# Designing a minibinder against a NUDIX hydrolase

Our target is a NUDIX hydrolase from Actinomycetes.

Target sequence: MPAAEVAQPSPPIEAAPSIHTGLVETGPAQLEPGQLEPDQLEPDHPGGWAWDGLPGIPASAGALVWDAEGRFLILAPTYKSGWTIPGGVMEVDETPWEAAQREVAEETGITVTRGRLVAVDTRPAKRAKALGLRFLFDCGVVSAESVKGVAVQAEEVREYRFASPAEALELLRPAVSRRVAAALKSQHCIYLQDGNPVAGVMA

Starting binder sequence: PPPPTPKQRRHRARIRRQLAALGIPPSDSAEYEAIVARLAMIMIADFSAQSTPEESDRDDDEIIRLIARLQ

Backbone model:
Amino acid sequence: MPAAEVAQPSPPIEAAPSIHTGLVETGPAQLEPGQLEPDQLEPDHPGGWAWDGLPGIPASAGALVWDAEGRFLILAPTYKSGWTIPGGVMEVDETPWEAAQREVAEETGITVTRGRLVAVDTRPAKRAKALGLRFLFDCGVVSAESVKGVAVQAEEVREYRFASPAEALELLRPAVSRRVAAALKSQHCIYLQDGNPVAGVMA
Amino acid sequence: PPPPTPKQRRHRARIRRQLAALGIPPSDSAEYEAIVARLAMIMIADFSAQSTPEESDRDDDEIIRLIARLQ
């Protein structure tokens, strides 16, 4: 059984070394989380590292989950018109891949174990909403058993289907549709801004 | 009312912390809880289904108005 191809969440990029800064030793000696204010106002992130003062950017992860007929899963949420793909915001200490896996499982009951990062997108900041990152993973074809066993939470999803790419791109909300379309056309992970390719930035 | 989903719970908790950071402490009032629930849904919708520019402008106005009601 080939075990070498199990997709894993990307490890944190090993830094090019070493980033660490002068505040590295132990974890906070007693320091409670608000210390450097760290994140001032990020109460769920304990302080103690110099990096705590860096700005944070909200991010989310979404997933393409395919059936054997070349269709992928789309969801009609209760809270917005139009359709989307499984996904949601990354929680504290969660990687984008972990968020994608959790959201697919929570929203659909499907467990995904492999994925390719196919797009990184941004949402520009607005007056009341910060700039955000959007990660898109292609999770490949899931088993027919998983497809038949989809179970959605009616409080969040009123309808789901496995749709052909053409049907899906018509139904998906505009920015989601642009992101997915760009990812499907590209051989490699593509960088996008608001679902659009960016001049000078190639896949 | 039905209990919130795990996603709703997580976003509501985040909203409560953000409001507290703005000087609006947690409250048991029905208005506070309704505003928390509404702000959380706006956030969920933006990250999962992404608003159009026009919807985003309306969302921003609504967010600002709702926070102001608690201040």
């Amino acid at each position: 059984m080939p075990a070498a191809e199990v997709a894993q969440p990307s490890p944190p990029i090993e830094a090019a070394p070493s980033i660490h800064t002068g505040l590295v030793e132990t974890g906070p000696a007693q320091l409670e989380p608000g210390q450097l204010e760290p994140d001032q106002l990020e109460p769920d992130h304990p302080g103690g590292w110099a990096w705590d003062g860096l700005p944070g950017i909200p991010a989310s992860a979404g997933a393409l989950v395919w059936d054997a007929e070349g269709r992928f899963l789309i969801l009609a949420p209760t809270y917005k018109s139009g359709w989307t793909i499984p996904g949601g915001v990354m929680e504290v200490d969660e990687t984008p891949w972990e968020a994608a896996q959790r959201e697919v499982a929570e929203e659909t009951g499907i467990t995904v174990t492999r994925g390719r990062l196919v797009a990184v997108d941004t949402r520009p900041a607005k007056r009341a909403k910060a700039l955000g990152l959007r990660f898109l993973f292609d999770c490949g074809v899931v088993s027919a058993e998983s497809v038949k066993g989809v179970a959605v939470q009616a409080e969040e999803v009123r309808e789901y289907r496995f749709a052909s790419p053409a049907e899906a791109l018509e139904l998906l909300r505009p920015a989601v549709s642009r992101r997915v379309a760009a990812a499907l056309k590209s051989q490699h992970c593509i960088y996008l801004q608001d679902g659009n390719p960016v001049a000078g930035v190639m896949a | 009312p039905p209990p919130p989903t795990p996603k709703q719970r997580r976003h509501r908790a985040r909203i409560r912390r953000q409001l507290a950071a703005l000087g609006i402490p947690p409250s048991d009032s029905a208005e506070y809880e309704a505003i928390v629930a509404r702000l959380a849904m706006i956030m969920i919708a933006d990250f999962s289904a992404q608003s159009t520019p026009e919807e985003s402008d309306r969302d921003d106005d609504e967010i600002i108005r709702l926070i102001a009601r608690l201040q």

Every structure and outcome here is a computed prediction, untested by experiment.

## Gln50Asp

We begin in a binder loop, swapping Gln50 for aspartate. The glutamine rests against the target's Ala175 and hydrogen-bonds to its Arg179 and Asp194.

Predicted affinity rises, and this mutant becomes the reference, the design we build on and compare against. The binder shifts, and Asp50 forms salt bridges with target Arg123, Arg134 and Arg179, while binder Asp46 gives up its bridge to Arg123. A negative charge probably suits this arginine cluster better than a neutral amide.

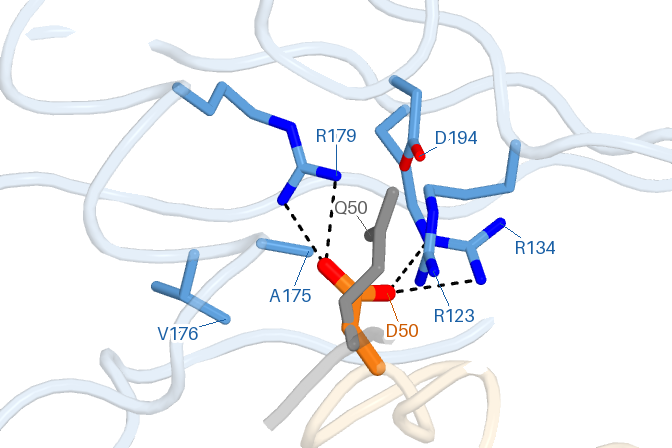
Gln50Asp, with the old side chain in gray, the new one in orange, and target residues including Arg123, Arg134 and Arg179 in blue. These views use one predicted model apiece and draw its polar contacts as dashes; the text follows the consensus of the predictions, so the two can differ.

## Ala49Gln/Ser51Phe/Asp59Ser

Ala49, in the binder's second helix, touches target Lys80. The backbone of loop residue Ser51 bonds to target Arg123, and Asp59, in the third helix, pairs with target Lys129.

Predicted affinity holds steady, so we keep the reference. In a shifted pose, Gln49 reaches target Pro77 and Thr84, Phe51 lies against target Lys80 and Lys129, and Ser59 trades the salt bridge for a hydrogen bond. Gains and losses may cancel.

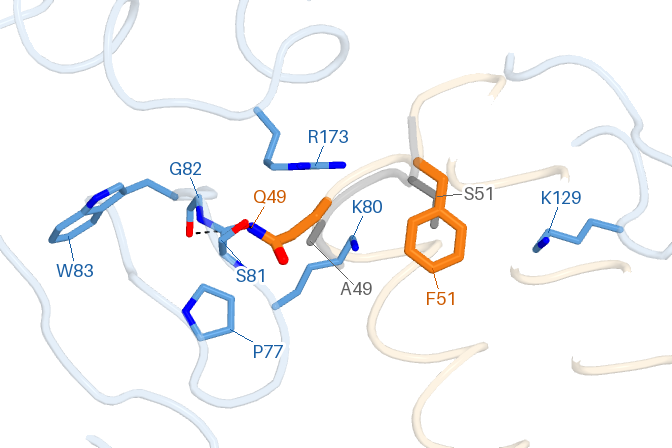
Ala49Gln and Ser51Phe, with target residues including Pro77, Lys80, Lys129 and Arg173.

## Ala45Ser

Binder Ala45, in the second helix, sits against the target's Tyr79 and Lys80. With serine there, the mutant is about as likely to bind, by the model, and the reference stays. The hydroxyl hydrogen-bonds to Lys80, perhaps gaining little over its bonds to water.

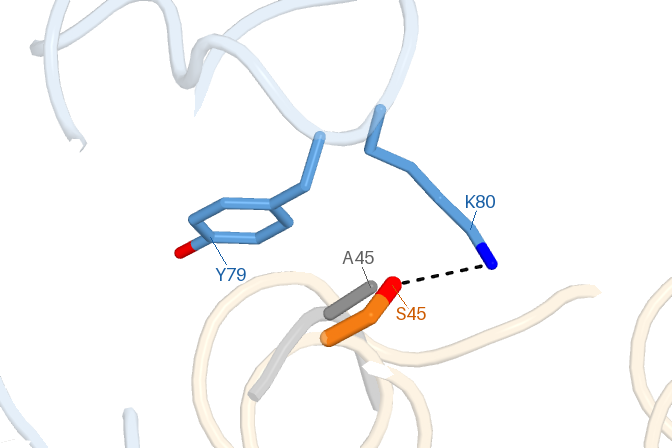
Ala45Ser beside target Tyr79 and Lys80.

## Ala49Lys

Now binder Ala49 changes alone. Besides touching target Lys80, it bonds through its backbone to target Arg173.

Predicted affinity falls sharply, and we discard the swap. The lysine hydrogen-bonds to the target backbone at Lys80 and Ser81, but also puts a positive charge close to Arg173. That repulsion plausibly outweighs the added contacts.

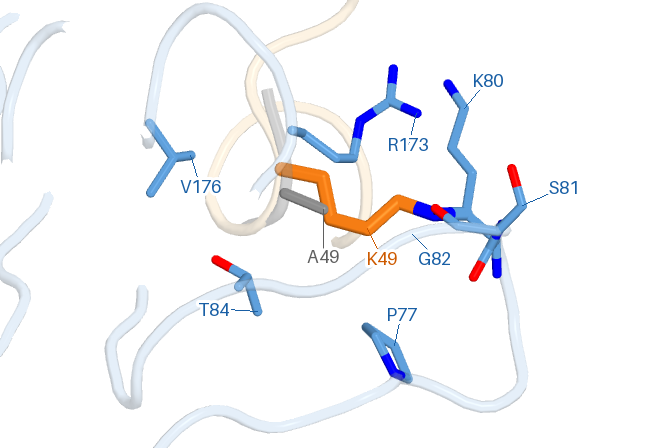
Ala49Lys among target residues including Lys80, Ser81 and Arg173.

## Ala49Asp

What about a negative charge in place of the same alanine, next to target Lys80 and Arg173?

This swap is expected to reduce affinity, though less than lysine, so alanine stays. Asp49 hydrogen-bonds to target Thr84 but finds no salt bridge. The spot may be too enclosed to take either charge comfortably.

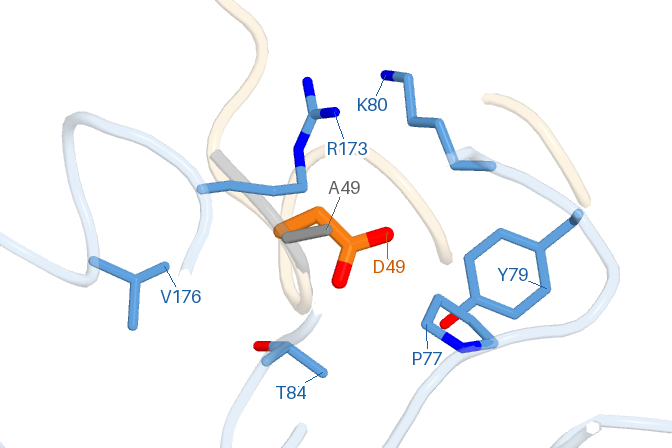
Ala49Asp with nearby target residues, including Lys80, Thr84 and Arg173.

## Glu55Arg

In the binder's third helix, Glu55 forms salt bridges with target Lys80 and Arg173. With arginine in its place, the mutant is far less likely to bind, by the model, and is set aside. Arg55 has no lasting contact with the target, whose positive charges probably push it away.

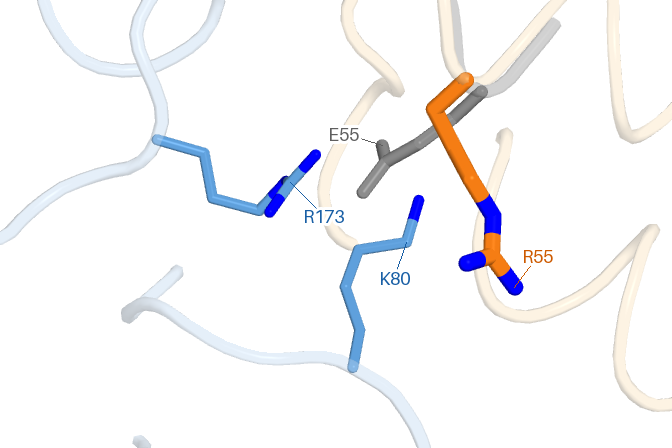
Glu55Arg with target Lys80 and Arg173.

## Met41Phe

Met41, in the binder's second helix, leans on target Tyr79. Swapping in phenylalanine leaves predicted affinity essentially unchanged, and we keep methionine. The ring meets the same tyrosine, suggesting that either hydrophobic side chain serves.

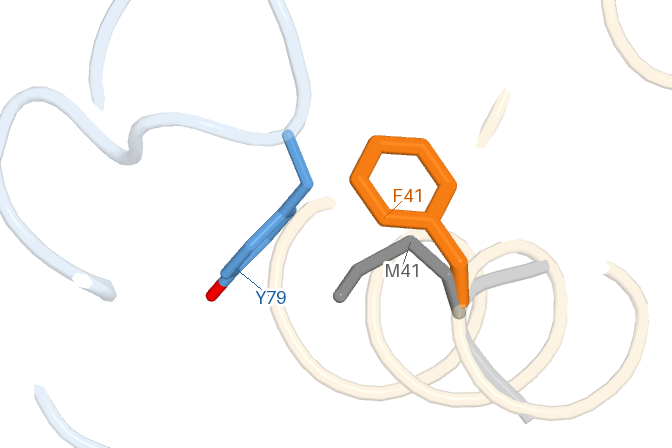
Met41Phe next to target Tyr79.

## Glu55Leu

We return to binder Glu55, the partner of target Lys80 and Arg173, and put in leucine. Predicted affinity decreases steeply, so the reference stands. Leucine only grazes Arg173. Since it is uncharged, losing the salt bridges seems costly even without repulsion.

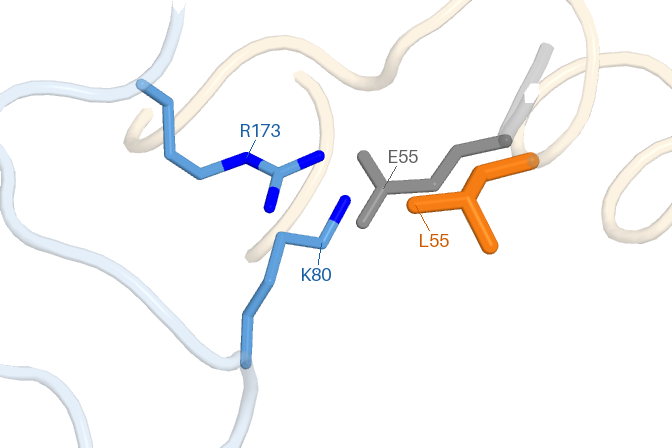
Glu55Leu with target Lys80 and Arg173.

## Ile63Pro

Further along the binder's third helix, Ile63 rests on target Ala128. Proline here is expected to reduce affinity greatly, and we leave it behind. The contact disappears, the binder shifts, and its Ser56, Asp57 and Asp59 lose links to target Lys126 or Lys129. Proline lacks the backbone hydrogen a helix needs, so it probably distorts this stretch.

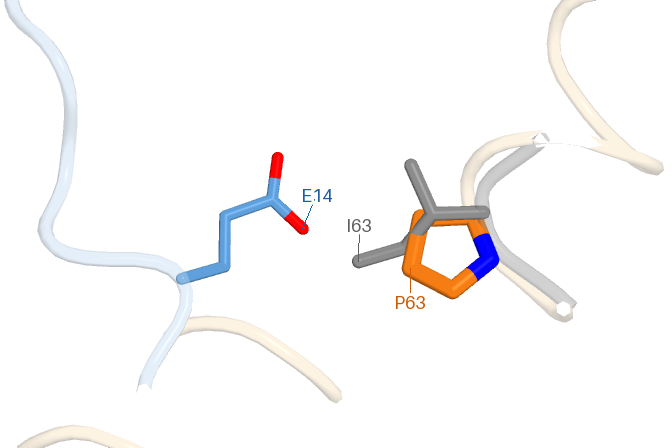
Ile63Pro, with the old binder laid onto the new pose and target Glu14 drawn.

## Asp57Ser

In the same helix, binder Asp57 pairs with target Lys126 and bonds through its backbone to target Arg127. With serine, predicted affinity hardly moves, and the reference remains. The backbone bond survives while the salt bridge goes, so that bridge appears dispensable.

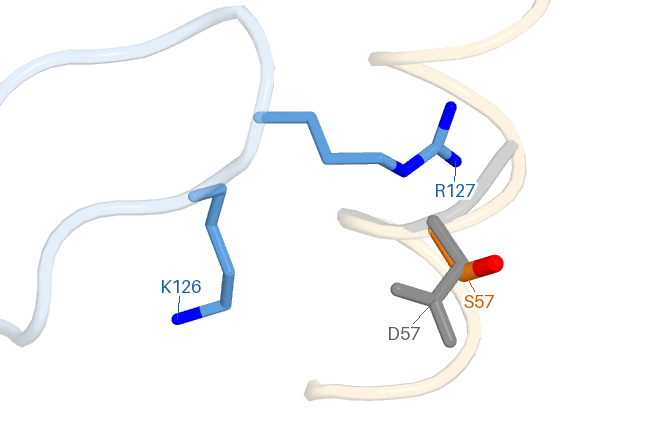
Asp57Ser beside target Lys126 and Arg127.

## Glu55Ala

Next, alanine replaces the binder glutamate that bridges target Lys80 and Arg173. Predicted affinity falls a long way, and we retain Glu55. Ala55 makes no stable contact, and the pose shifts. Alanine is small and comfortable in helices, so together with arginine and leucine it points to the missing carboxylate as the likely cause.

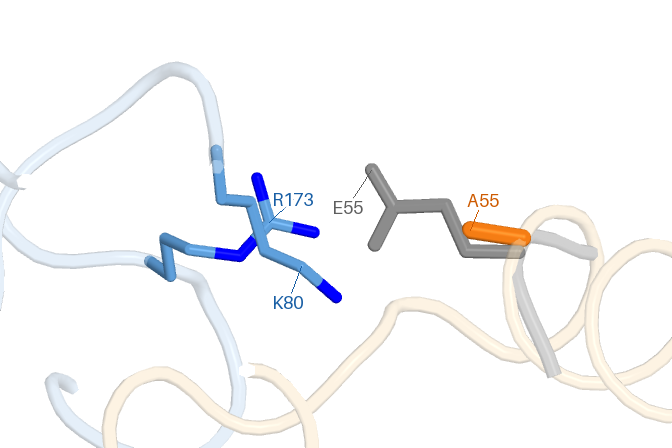
Glu55Ala with target Lys80 and Arg173.

## Arg10Tyr/Asp46Trp/Asp60Gln

This mutant has a swap in each binder helix. Arg10 pairs with target Glu91 and Glu106, Asp46 pairs with target Lys129 and Arg134, and Asp60 bonds to the target backbone at Arg127 and Ala128.

By the model, binding is about as likely as before, and we adopt none of the swaps. In a shifted pose, Tyr10 lies against target Val89 and Glu91, Trp46 meets target Ile19 and Lys129, and Gln60 still bonds to the same target loop. New packing may make up for the lost salt bridges.

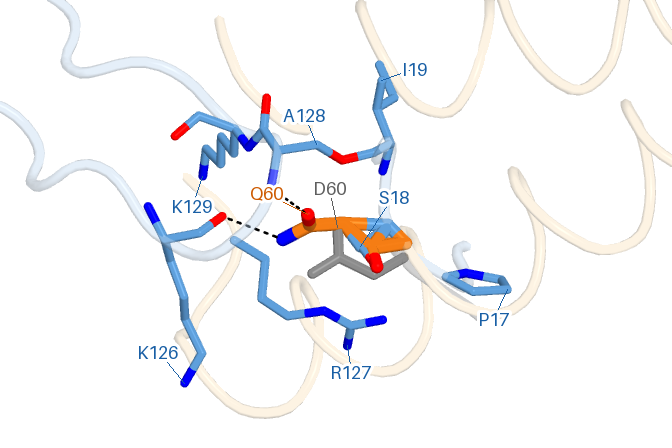
Asp60Gln, with the old binder laid onto the new pose and target residues including Lys126, Arg127, Ala128 and Lys129.

## Thr5Ile/Arg17Leu/Ile64Leu

Thr5, in the binder's opening loop, touches target Glu155 and hydrogen-bonds to target Glu156. Arg17, in the first helix, has no regular partner, and Ile64, in the third, just brushes target Arg127.

Predicted affinity stays level, leaving the reference in place. Ile5 keeps the packing without the hydrogen bond, Leu17 reaches target Leu41, and Leu64 meets target Ala128. The extra hydrophobic contact may merely offset lost hydrogen bonding.

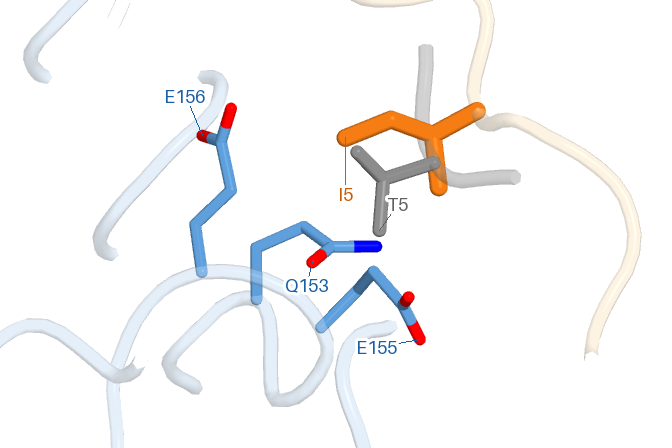
Thr5Ile with target Gln153, Glu155 and Glu156.

## Thr5Ala/Lys7Asn/Asp59Leu

Here the binder's Thr5, bonded to target Glu156, and Asp59, paired with target Lys129, change along with Lys7. That first-helix lysine forms salt bridges with target Glu103 and Glu107.

Predicted affinity decreases greatly, and the mutant is dropped. Ala5 bonds through its backbone to target Glu155, Asn7 hydrogen-bonds to Glu103 and Glu156, and Leu59 scarcely reaches Lys129. Earlier mutants tolerate changes at positions 5 and 59, so we might suspect the loss of Lys7, but nothing isolates it.

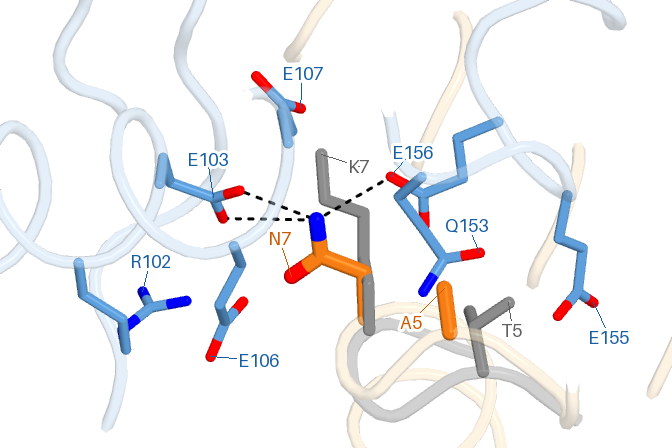
Lys7Asn and Thr5Ala among target residues including Glu103, Glu107, Glu155 and Glu156.

## Ile15Gln

Ile15, in the binder's first helix, has no persistent contact with the target. Swapping it for glutamine is expected to enhance affinity, and this mutant is our new reference. Gln15 also stays clear of the target. Elsewhere, binder Met43 now touches target Lys129, but the contacts do not really explain the gain.

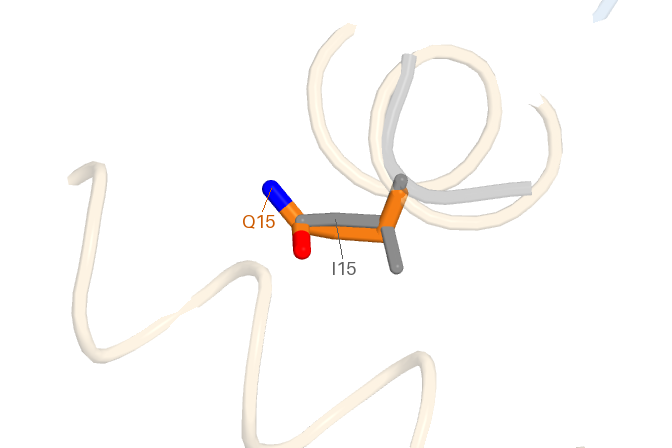
Ile15Gln, with no target residue close enough to draw.

## Asp28Ala/Met43Glu/Asp59Glu

Asp28 lies in a binder loop without a target partner. Met43, in the second helix, touches target Lys129, which also pairs with binder Asp59.

Predicted affinity increases, and all three swaps enter the reference. Neither Ala28 nor Glu43 holds on to the target, while Glu59 bridges to target Lys80 as well as Lys129. Glutamate's longer reach is a plausible reason, although we cannot separate it from the other swaps.

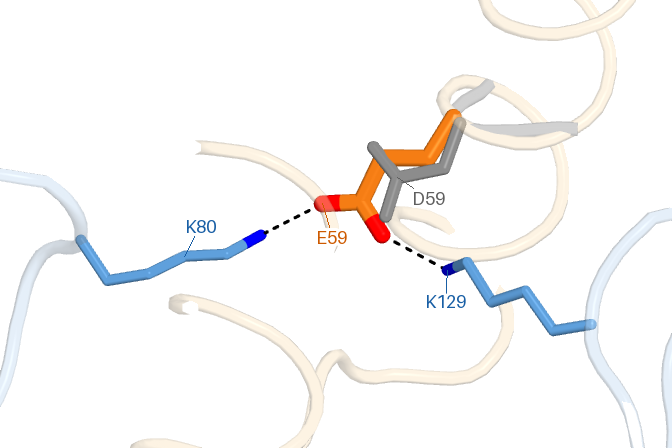
Asp59Glu with target Lys80 and Lys129.

## Glu59Pro

Proline now replaces binder Glu59, the third-helix partner of target Lys80 and Lys129. By the model, this mutant is much less likely to bind, so glutamate stays. Pro59 loses touch with the target, and binder Ser56, Asp57 and Ile63 shed contacts too. Since serine is tolerated here in a combined mutant, helix distortion probably matters beyond the lost charge.

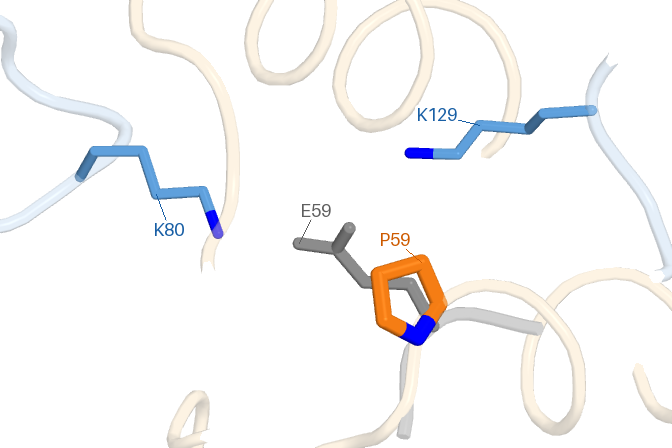
Glu59Pro with target Lys80 and Lys129.

## Ile15Gln/Asp28Ala/Met43Glu/Gln50Asp/Asp59Glu

These accumulated swaps give the best design overall. Its predicted affinity is far above that of the start, and its interface is modelled with confidence.

Final binder sequence: PPPPTPKQRRHRARQRRQLAALGIPPSASAEYEAIVARLAMIEIADFSADSTPEESDREDDEIIRLIARLQ

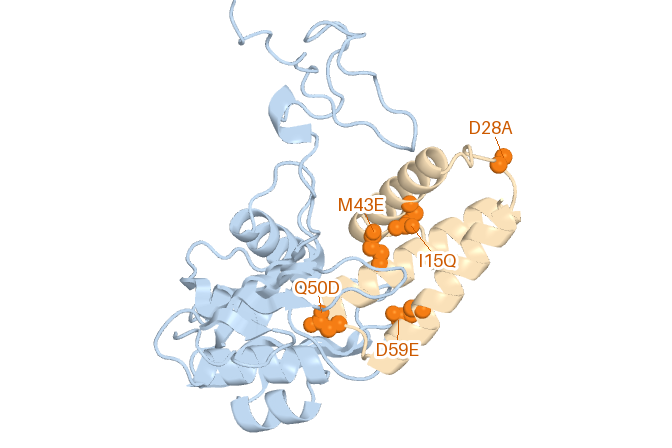
The whole final complex, with the target in pale blue, the binder in pale orange, and side chains that differ from the start as orange spheres.

So what does this target want? The predictions favor well-placed acids facing its basic residues. The clearest cases are binder Asp50, among target Arg123, Arg134 and Arg179, and binder Glu55, against target Lys80 and Arg173. Combined mutants also suggest glutamate at binder position 59, and lysine at position 7 facing the target's acidic Glu103 and Glu107.

Around these charges, the predictions favor alanine at binder position 49 and accept methionine or phenylalanine at 41, against target Tyr79. Binder Phe47 nestles among target Pro58, Val89 and Arg134, though no swap tests it. Glutamine at binder position 15 is favored without touching the target.

They argue against removing the acid at binder position 55, placing either charge at 49, or putting proline into the third helix at 59 or 63. Extra contacts alone do not reliably raise predicted affinity, so the favored binder keeps its helices intact and puts each interface charge within reach of an opposite one.